Client: The site on this PsbP C-terminal domain-containing protein from Flavobacteriales mixes greasy, aromatic side chains with charges of both signs. How does a nanobody cover the former without stranding the latter away from water?

The target is: MMKKIILAFALVSGSLFFAQKTGVYDSPNYSINVPKGWKSTNDSDIVNIFPTNEIGAITISEYHDLNLPKEEMKKFILALYKSQDSENKVKENKSKKGYTEYFYEYFDEKEKLFWVTKAFQKEKALYLVTINCGQKFWNGNYMTLFNETFNSFKIKK

The starting nanobody is: EVQLVESGGGLVQPGGSLRLSCAASGRTSSIGNMAWFRQAPGQEREFVAGINHDGSLTLYADSVRGRFTNSRDNSKNTLYLQMNSLRAEDTAVYYCAATETKSVLGFFKPSKYDYWGQGTLVTVSS

Co-folded model of the target and the binder:
């Protein structure tokens, strides 16, 4: 009952923003390129960026005053998806900029959604960047746009 | 509707211990994640410890990790915070909070919690 209402409300009823510059969502702490015609919402430093047909989204969650040890970070990422995977399925990648990135892929069998997650922790801030996309569209043109948008995410200093 | 009532606050010397409890009543079957937040005078509410719906995930603010233990007993609809090795900077009003969602996306964000208790004061002073 409330879950169904919240889902519809979260996708559409958030504060609606268009890119301030052609193709860029620019916040105080990060930037990300946004394809023309895509929409964004911001709710308490949780930003969704998505095409108008809403077949998927990129979500950016920003957390401050937080410093999770490696084990807590992996458990947090698995808990986002209620995943039964072991912690070693969350891959660590060494950042060129001297911080650790975490990477996790998940398929939601019930909703038929693919998810990709990257988490970045620098000092006392955590950035969680996710893609979701319907299974039907995973290997199509939208997935190319999602990946390009996702890979344009940059933490500012 | 859910009601949350904190108890267990008080005055304690540095290095001491306190155990906070948060009793939930009402539509308790709708409770997902629970957390403790605290607020010192002139500061914003800050995350202390969170625990997901089945207790499989417990996360802590860096300032309390190793000193505080968060746990929940779903059969009693009660959240606990064991606070050891208390310091002056732990002085604050401690709030219990609960969500209806099981998603941990908003775990650390006060604005994502649906229900709040009235708070219990913890004072750490010599």
């Amino acid at each position: 009952m409330m879950k169904k209402i919240i889902l519809a409300f979260a996708l559409v009823s958030g504060s609606l923003f268009f890119a301030q510059k052609t193709g860029v969502y620019d916040s105080p702490n990060y930037s990300i390129n946004v394809p023309k015609g895509w929409k964004s919402t911001n709710d308490s430093d949780i930003v969704n960026i998505f095409p108008t047909n809403e077949i998927g989204a990129i979500t950016i969650s920003e957390y401050h005053d937080l410093n999770l040890p490696k084990e807590e970070m992996k458990k947090f990422i698995l808990a986002l998806y209620k995943s039964q995977d072991s912690e070693n399925k969350v891959k660590e990648n060494k950042s060129k900029k001297g911080y650790t990135e975490y990477f996790y892929e998940y398929f939601d069998e019930k909703e038929k959604l693919f998810w990709v997650t990257k988490a970045f922790q620098k000092e006392k801030a955590l950035y969680l960047v996710t893609i979701n996309c319907g299974q039907k569209f995973w290997n199509g043109n939208y997935m190319t746009l999602f990946n390009e948008t996702f890979n344009s995410f940059k933490i500012k200093k | 509707e859910v009601q949350l009532v904190e108890s267990g606050g008080g005055l304690v010397q540095p290095g001491g211990s306190l155990r906070l409890s948060c009793a939930a009543s009402g539509r308790t079957s709708s409770i997902g994640n629970m957390a403790w937040f605290r607020q010192a005078p002139g500061q914003e509410r800050e995350f202390v410890a969170g625990i997901n719906h089945d207790g499989s995930l417990t996360l802590y603010a860096d300032s309390v990790r190793g000193r505080f233990t968060n746990s929940r007993d779903n059969s009693k609809n009660t959240l606990y915070l064991q606070m050891n090795s208390l310091r002056a900077e732990d002085t604050a009003v401690y709030y219990c909070a609960a969500t209806e969602t099981k998603s941990v996306l908003g775990f650390f964000k006060p604005s994502k919690y649906d229900y709040w208790g009235q708070g219990t004061l913890v004072t750490v002073s010599s």

Consultant: The structures and binding outcomes here all come from prediction, not measurement. Numbering runs sequentially along each chain, without an antibody scheme. At the start, the binder's CDR2 lies against a target helix bearing E72, K75 and F76. CDR3 reaches from that helix to the strand carrying Y63, and framework R65 pairs with target E72.

Client: What happens with T58→V in CDR2 and F107→I in CDR3?

Consultant: Predicted affinity rises, and this mutant becomes the current lead. T58 has no steady target contact, while valine grazes target E72. Position 107 only brushes target F76, with either side chain. Such marginal contacts do not explain the gain, and neither replacement can be credited alone.

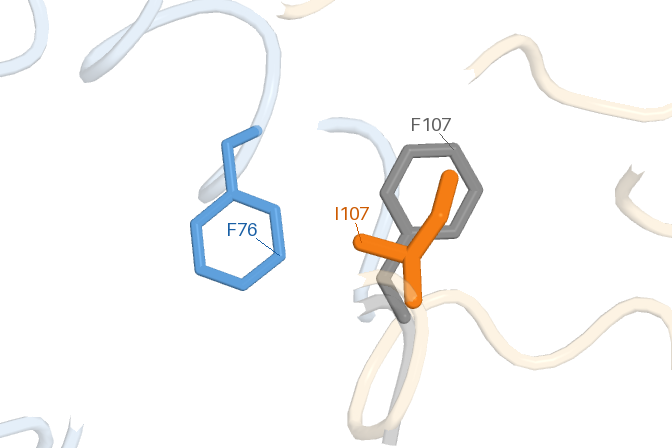
F107→I beside target F76, with the old side chain gray, the new one orange and target residues blue. Only one of the repeated predictions is pictured each time, with dashes for its possible hydrogen bonds; the text follows the consensus of the predictions, so the two can differ.

Client: And L57→I in CDR2, with F108→L and K112→L in CDR3?

Consultant: The mutant ranks far worse and yields no reliable pose. In the current lead, L57 rests on target K75 and F76, F108 sits among target Y63, L66, L68 and F76, and K112 only skims target D43, S44 and I46. Reshaping two hydrophobic contacts may be the cost, but the replacements cannot be separated.

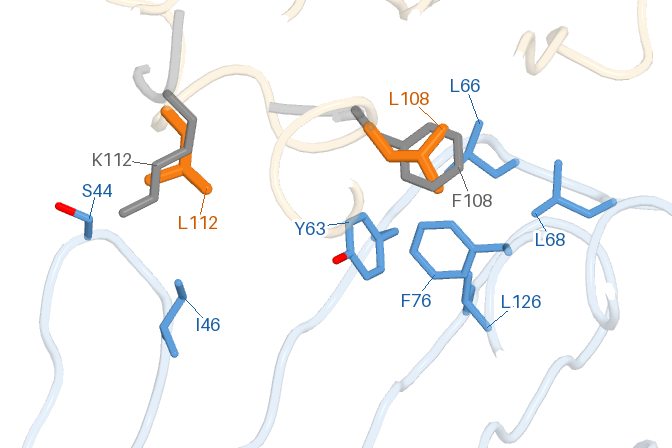
F108→L and K112→L, with target residues including S44, I46, Y63, L66, L68 and F76.

Client: What about E100→D in CDR3?

Consultant: Predicted affinity is essentially unchanged. Neither acid makes a lasting target contact, so shortening the side chain presumably matters little. The current lead keeps E100.

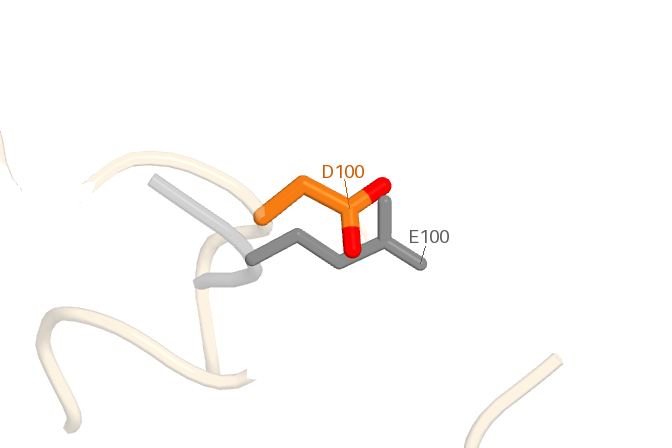
E100→D, with no target residue near enough to draw.

Client: Suppose we combine L57→G with K102→G in CDR3?

Consultant: That is predicted to weaken binding sharply, and the complex cannot be modelled with confidence. Glycine removes the leucine covering target K75 and F76, and a lysine that barely reaches target K82. The leucine seems the larger loss, though glycines could also loosen both loops.

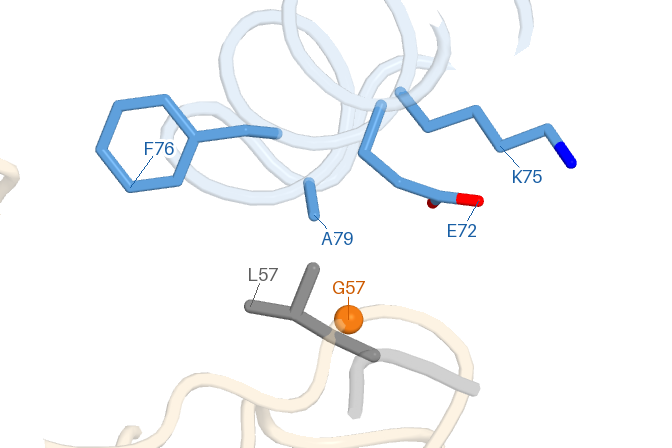
L57→G, with target E72, K75, F76 and A79.

Client: How about H53→R in CDR2, with K102→D and S103→N in CDR3?

Consultant: This mutant ranks better, and all three replacements enter the current lead. Where K102 put a positive charge near target K82, aspartate packs against that lysine and forms a salt bridge. N103 lightly touches target L7 and A8, whereas serine had no steady partner, and position 53 has none before or after. Binder L57 also gains contact with target A79. Turning like charges into an opposite pair is the likeliest explanation, though it is not isolated.

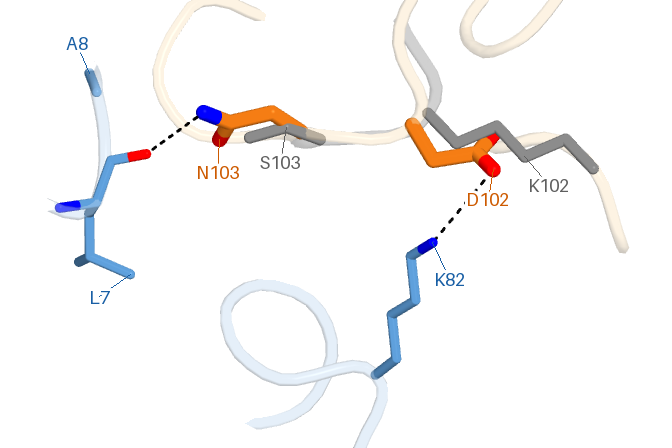
K102→D and S103→N, with target L7, A8 and K82.

Client: What do L57→D and V58→F do alongside L105→K in CDR3?

Consultant: Predicted affinity falls steeply, with no trustworthy pose. L105 normally nestles against target A8, I46, S61 and L80, while its backbone hydrogen-bonds to target Y63. Charges at 57 and 105 would have to shed water to occupy largely nonpolar spots, a plausible penalty. Phenylalanine also adds bulk where V58 just grazes target E72.

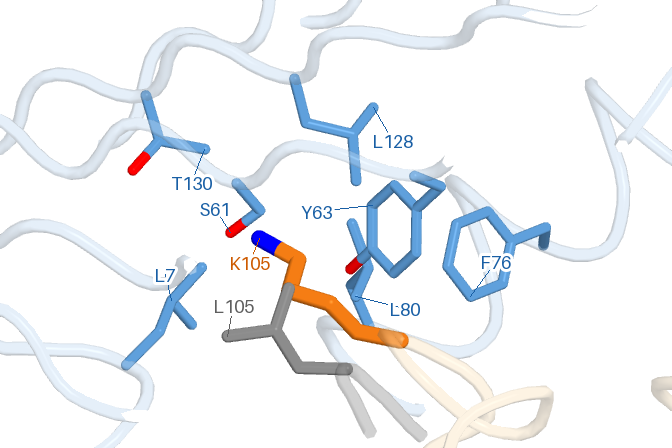
L105→K laid onto the earlier design's pose, with target residues including S61, Y63, F76, L80 and L128.

Client: And S56→V in CDR2?

Consultant: It ranks about level with the current lead, which keeps its serine. Both side chains merely brush target K75, so the added hydrophobic surface probably has little to cover.

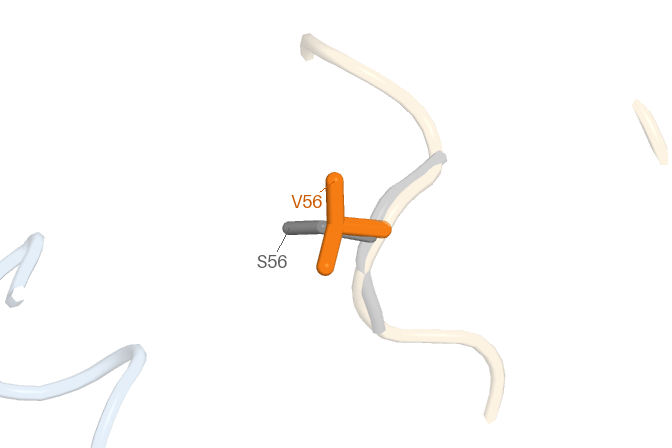
S56→V, with no target residue within drawing range.

Client: What of N103→M, L105→V and F108→I, all in CDR3?

Consultant: Together they rank much worse, leaving no dependable structure. N103 has only a light contact with target L7 and A8, but L105 and F108 pack extensively on either side of the loop's turn. Valine and isoleucine are smaller and branch next to the backbone, so they may not reach the same surfaces. Individual effects remain unknown.

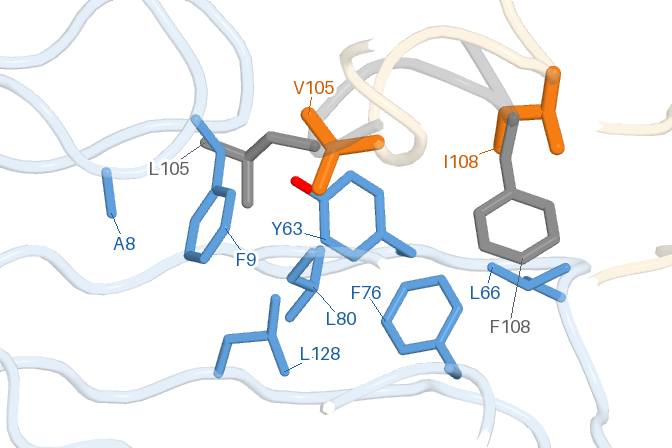
L105→V and F108→I, with target A8, F9, Y63, L66, F76, L80 and L128.

Client: What does L57→W do on its own?

Consultant: It is predicted to weaken binding greatly, and no convincing pose emerges. Leucine lies against K75, F76 and A79 on the target helix. Tryptophan is hydrophobic too, but its broad, rigid rings probably do not fit there. Shape appears to matter as well as greasiness.

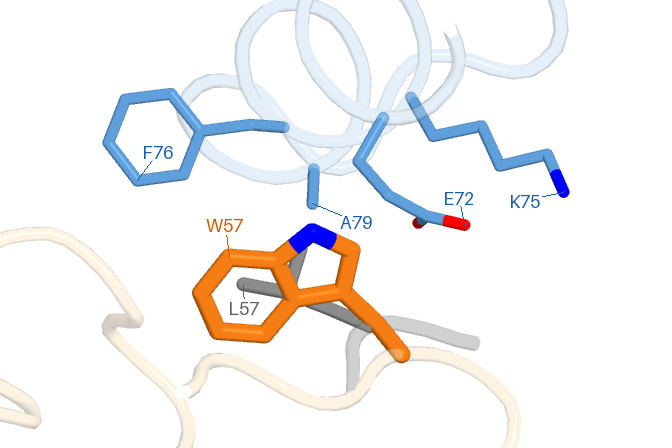
L57→W, with target E72, K75, F76 and A79.

Client: And L57→I paired with V104→N in CDR3?

Consultant: Predicted affinity drops a long way, and the binder's placement becomes uncertain. Isoleucine moves the branch point of the side chain resting on the target helix. Asparagine puts a polar amide where valine covers target F76, A79 and L80. Either could be responsible, since L57→I again comes with another change.

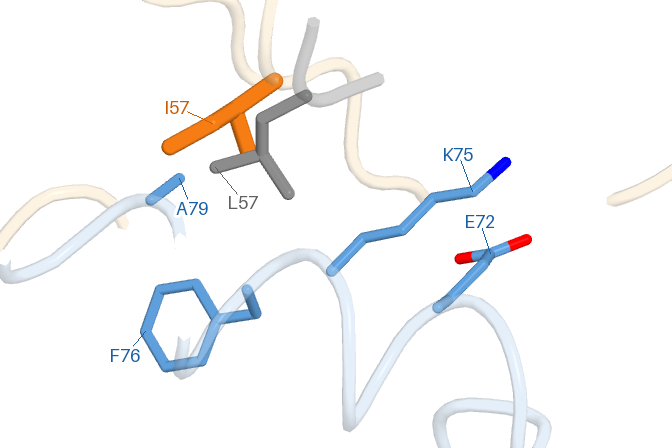
L57→I, with target E72, K75, F76 and A79.

Client: How does the combination of L57→V, D102→E and F108→Y fare?

Consultant: It ranks far below the current lead, without a credible pose. Valine shortens the contact with the target helix, glutamate lengthens the acid paired with target K82, and tyrosine adds a hydroxyl to the ring lying among target Y63, L66, L68 and F76. Each looks conservative, yet together they may upset a close fit.

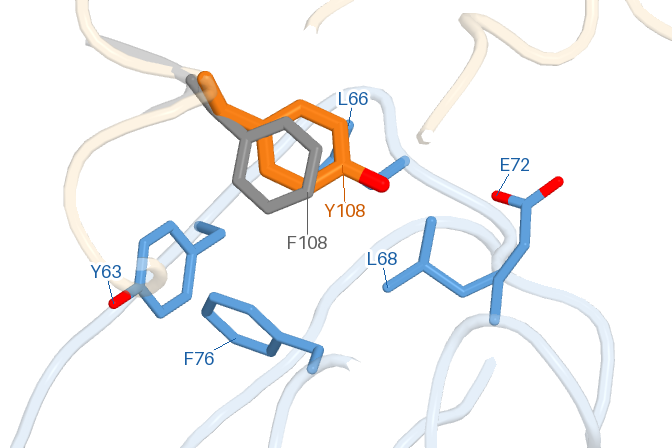
F108→Y laid onto the earlier design's pose, with target Y63, L66, L68, E72 and F76.

Client: What about L105→P alone?

Consultant: A large fall in affinity is predicted, and no pose is well supported. Leucine supplies both side-chain packing, including target I46 and L80, and a backbone hydrogen bond to target Y63. Proline is shorter, constrains the backbone and lacks an amide hydrogen, so it could disrupt both roles.

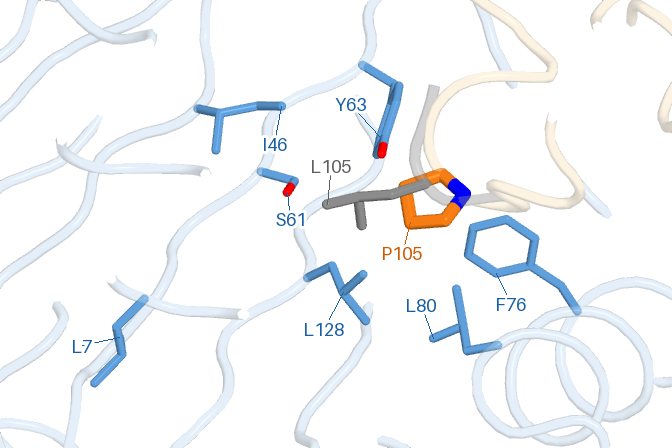
L105→P, with target L7, I46, S61, Y63, F76, L80 and L128.

Client: And F108→V alone?

Consultant: The mutant ranks worse. Valine still meets target Y63 and L66 but no longer reaches L68 or F76. The binder's framework also slips: D62 loses its packing on target N67, and R65 its hydrogen bond to that residue's backbone. The phenyl ring seems to span strand, loop and helix, helping to seat neighbouring contacts.

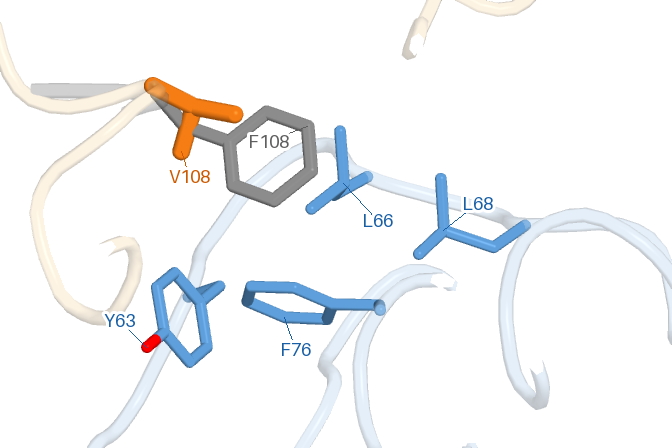
F108→V, with target Y63, L66, L68 and F76.

Client: What happens with L57→V and L59→V in CDR2, plus F108→A?

Consultant: These are predicted to weaken binding, though a pose survives. V57 keeps target F76 but loses K75 and A79. V59 keeps target L68 but loses E72. A108 only skims target D65 and L66. Binder L105 trades target I46 for L11, binder Y60 loses its backbone hydrogen bond to target E72, and binder D62 leaves target N67. The smaller side chains apparently let the interface shift, though the contacts do not show why this costs less than some milder-looking combinations.

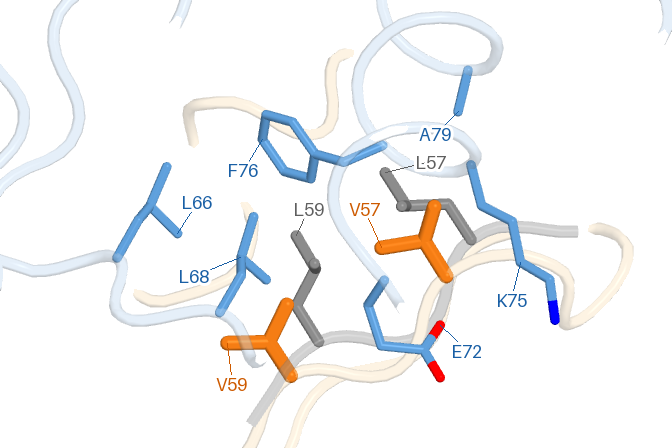
L57→V and L59→V, with target L66, L68, E72, K75, F76 and A79.

Client: What does V104→L do?

Consultant: It is predicted to strengthen binding, and joins the current lead. Valine touches target F76, A79 and L80. Leucine keeps A79 and L80, while binder L59 now packs against F76. The longer side chain may sit better on the helix, although the contacts show a rearrangement more than a clear gain.

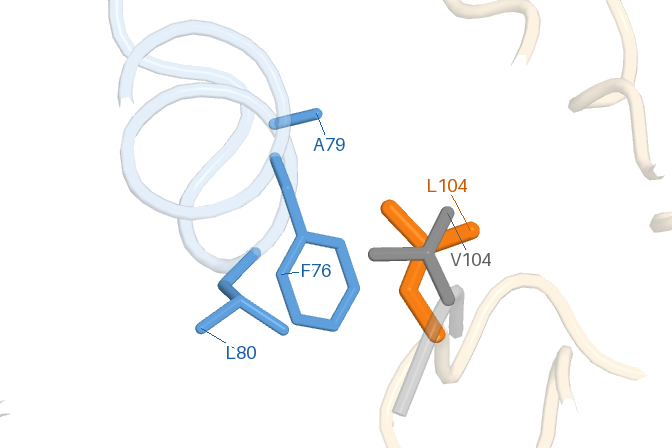
V104→L, with target F76, A79 and L80.

Client: And L104→N?

Consultant: Predicted affinity falls heavily. Asparagine hydrogen-bonds to the backbone of target A79 but gives up leucine's packing on A79 and L80. The two are similar in size, which suggests that a polar bond is poor compensation for hydrophobic cover here. That may also have contributed when V104→N was paired with L57→I.

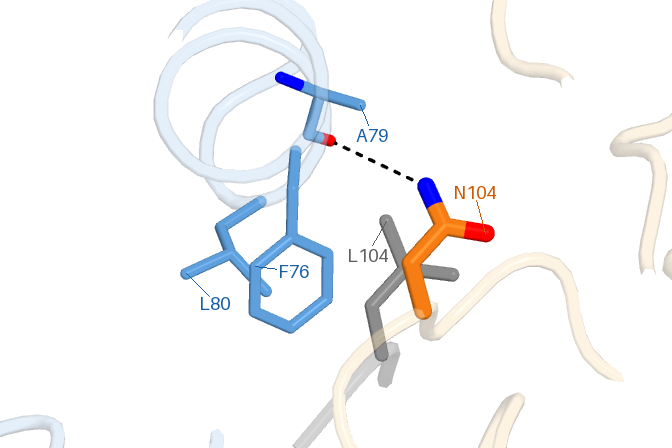
L104→N, with target F76, A79 and L80.

Client: Which design comes out best overall?

Consultant: The one carrying H53→R, T58→V, K102→D, S103→N, V104→L and F107→I. It ranks far better than the start, and its interface is predicted with confidence.

Its sequence is: EVQLVESGGGLVQPGGSLRLSCAASGRTSSIGNMAWFRQAPGQEREFVAGINRDGSLVLYADSVRGRFTNSRDNSKNTLYLQMNSLRAEDTAVYYCAATETDNLLGIFKPSKYDYWGQGTLVTVSS

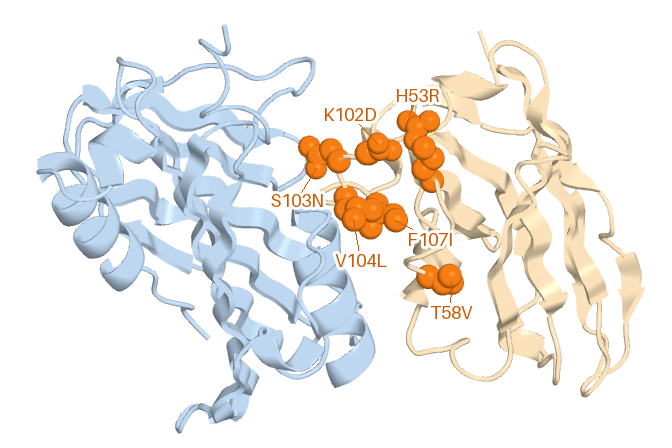
The whole final complex, with the target pale blue, the binder pale orange and side chains that differ from the start as orange spheres.

Client: So what does this target want from a binder?

Consultant: The predictions favor a well-fitted hydrophobic core. Leucines at binder 57, 59 and 104 cover the target helix around F76, A79 and L80. Binder L105 packs against target F9, I46 and L80, with a backbone able to hydrogen-bond to target Y63. Binder F108 spans target Y63, L66, L68 and F76.

Around that core, they favor complementary charges: binder D102 with target K82, binder R65 with target E72, and binder K112 with target D43. Binder K109 adds hydrogen bonds to the backbone of target S44 and E62. Of these positions, 65 and 109 are never varied, and 102 and 112 change only in combinations, so this advice rests mainly on the modelled contacts. The replacements at binder 56 and 100 make little difference.

The clearest things to avoid are tryptophan at 57, asparagine at 104, proline at 105 and shrinking 108 to valine. Combinations that put charges into the core or trim several of its side chains also rank poorly.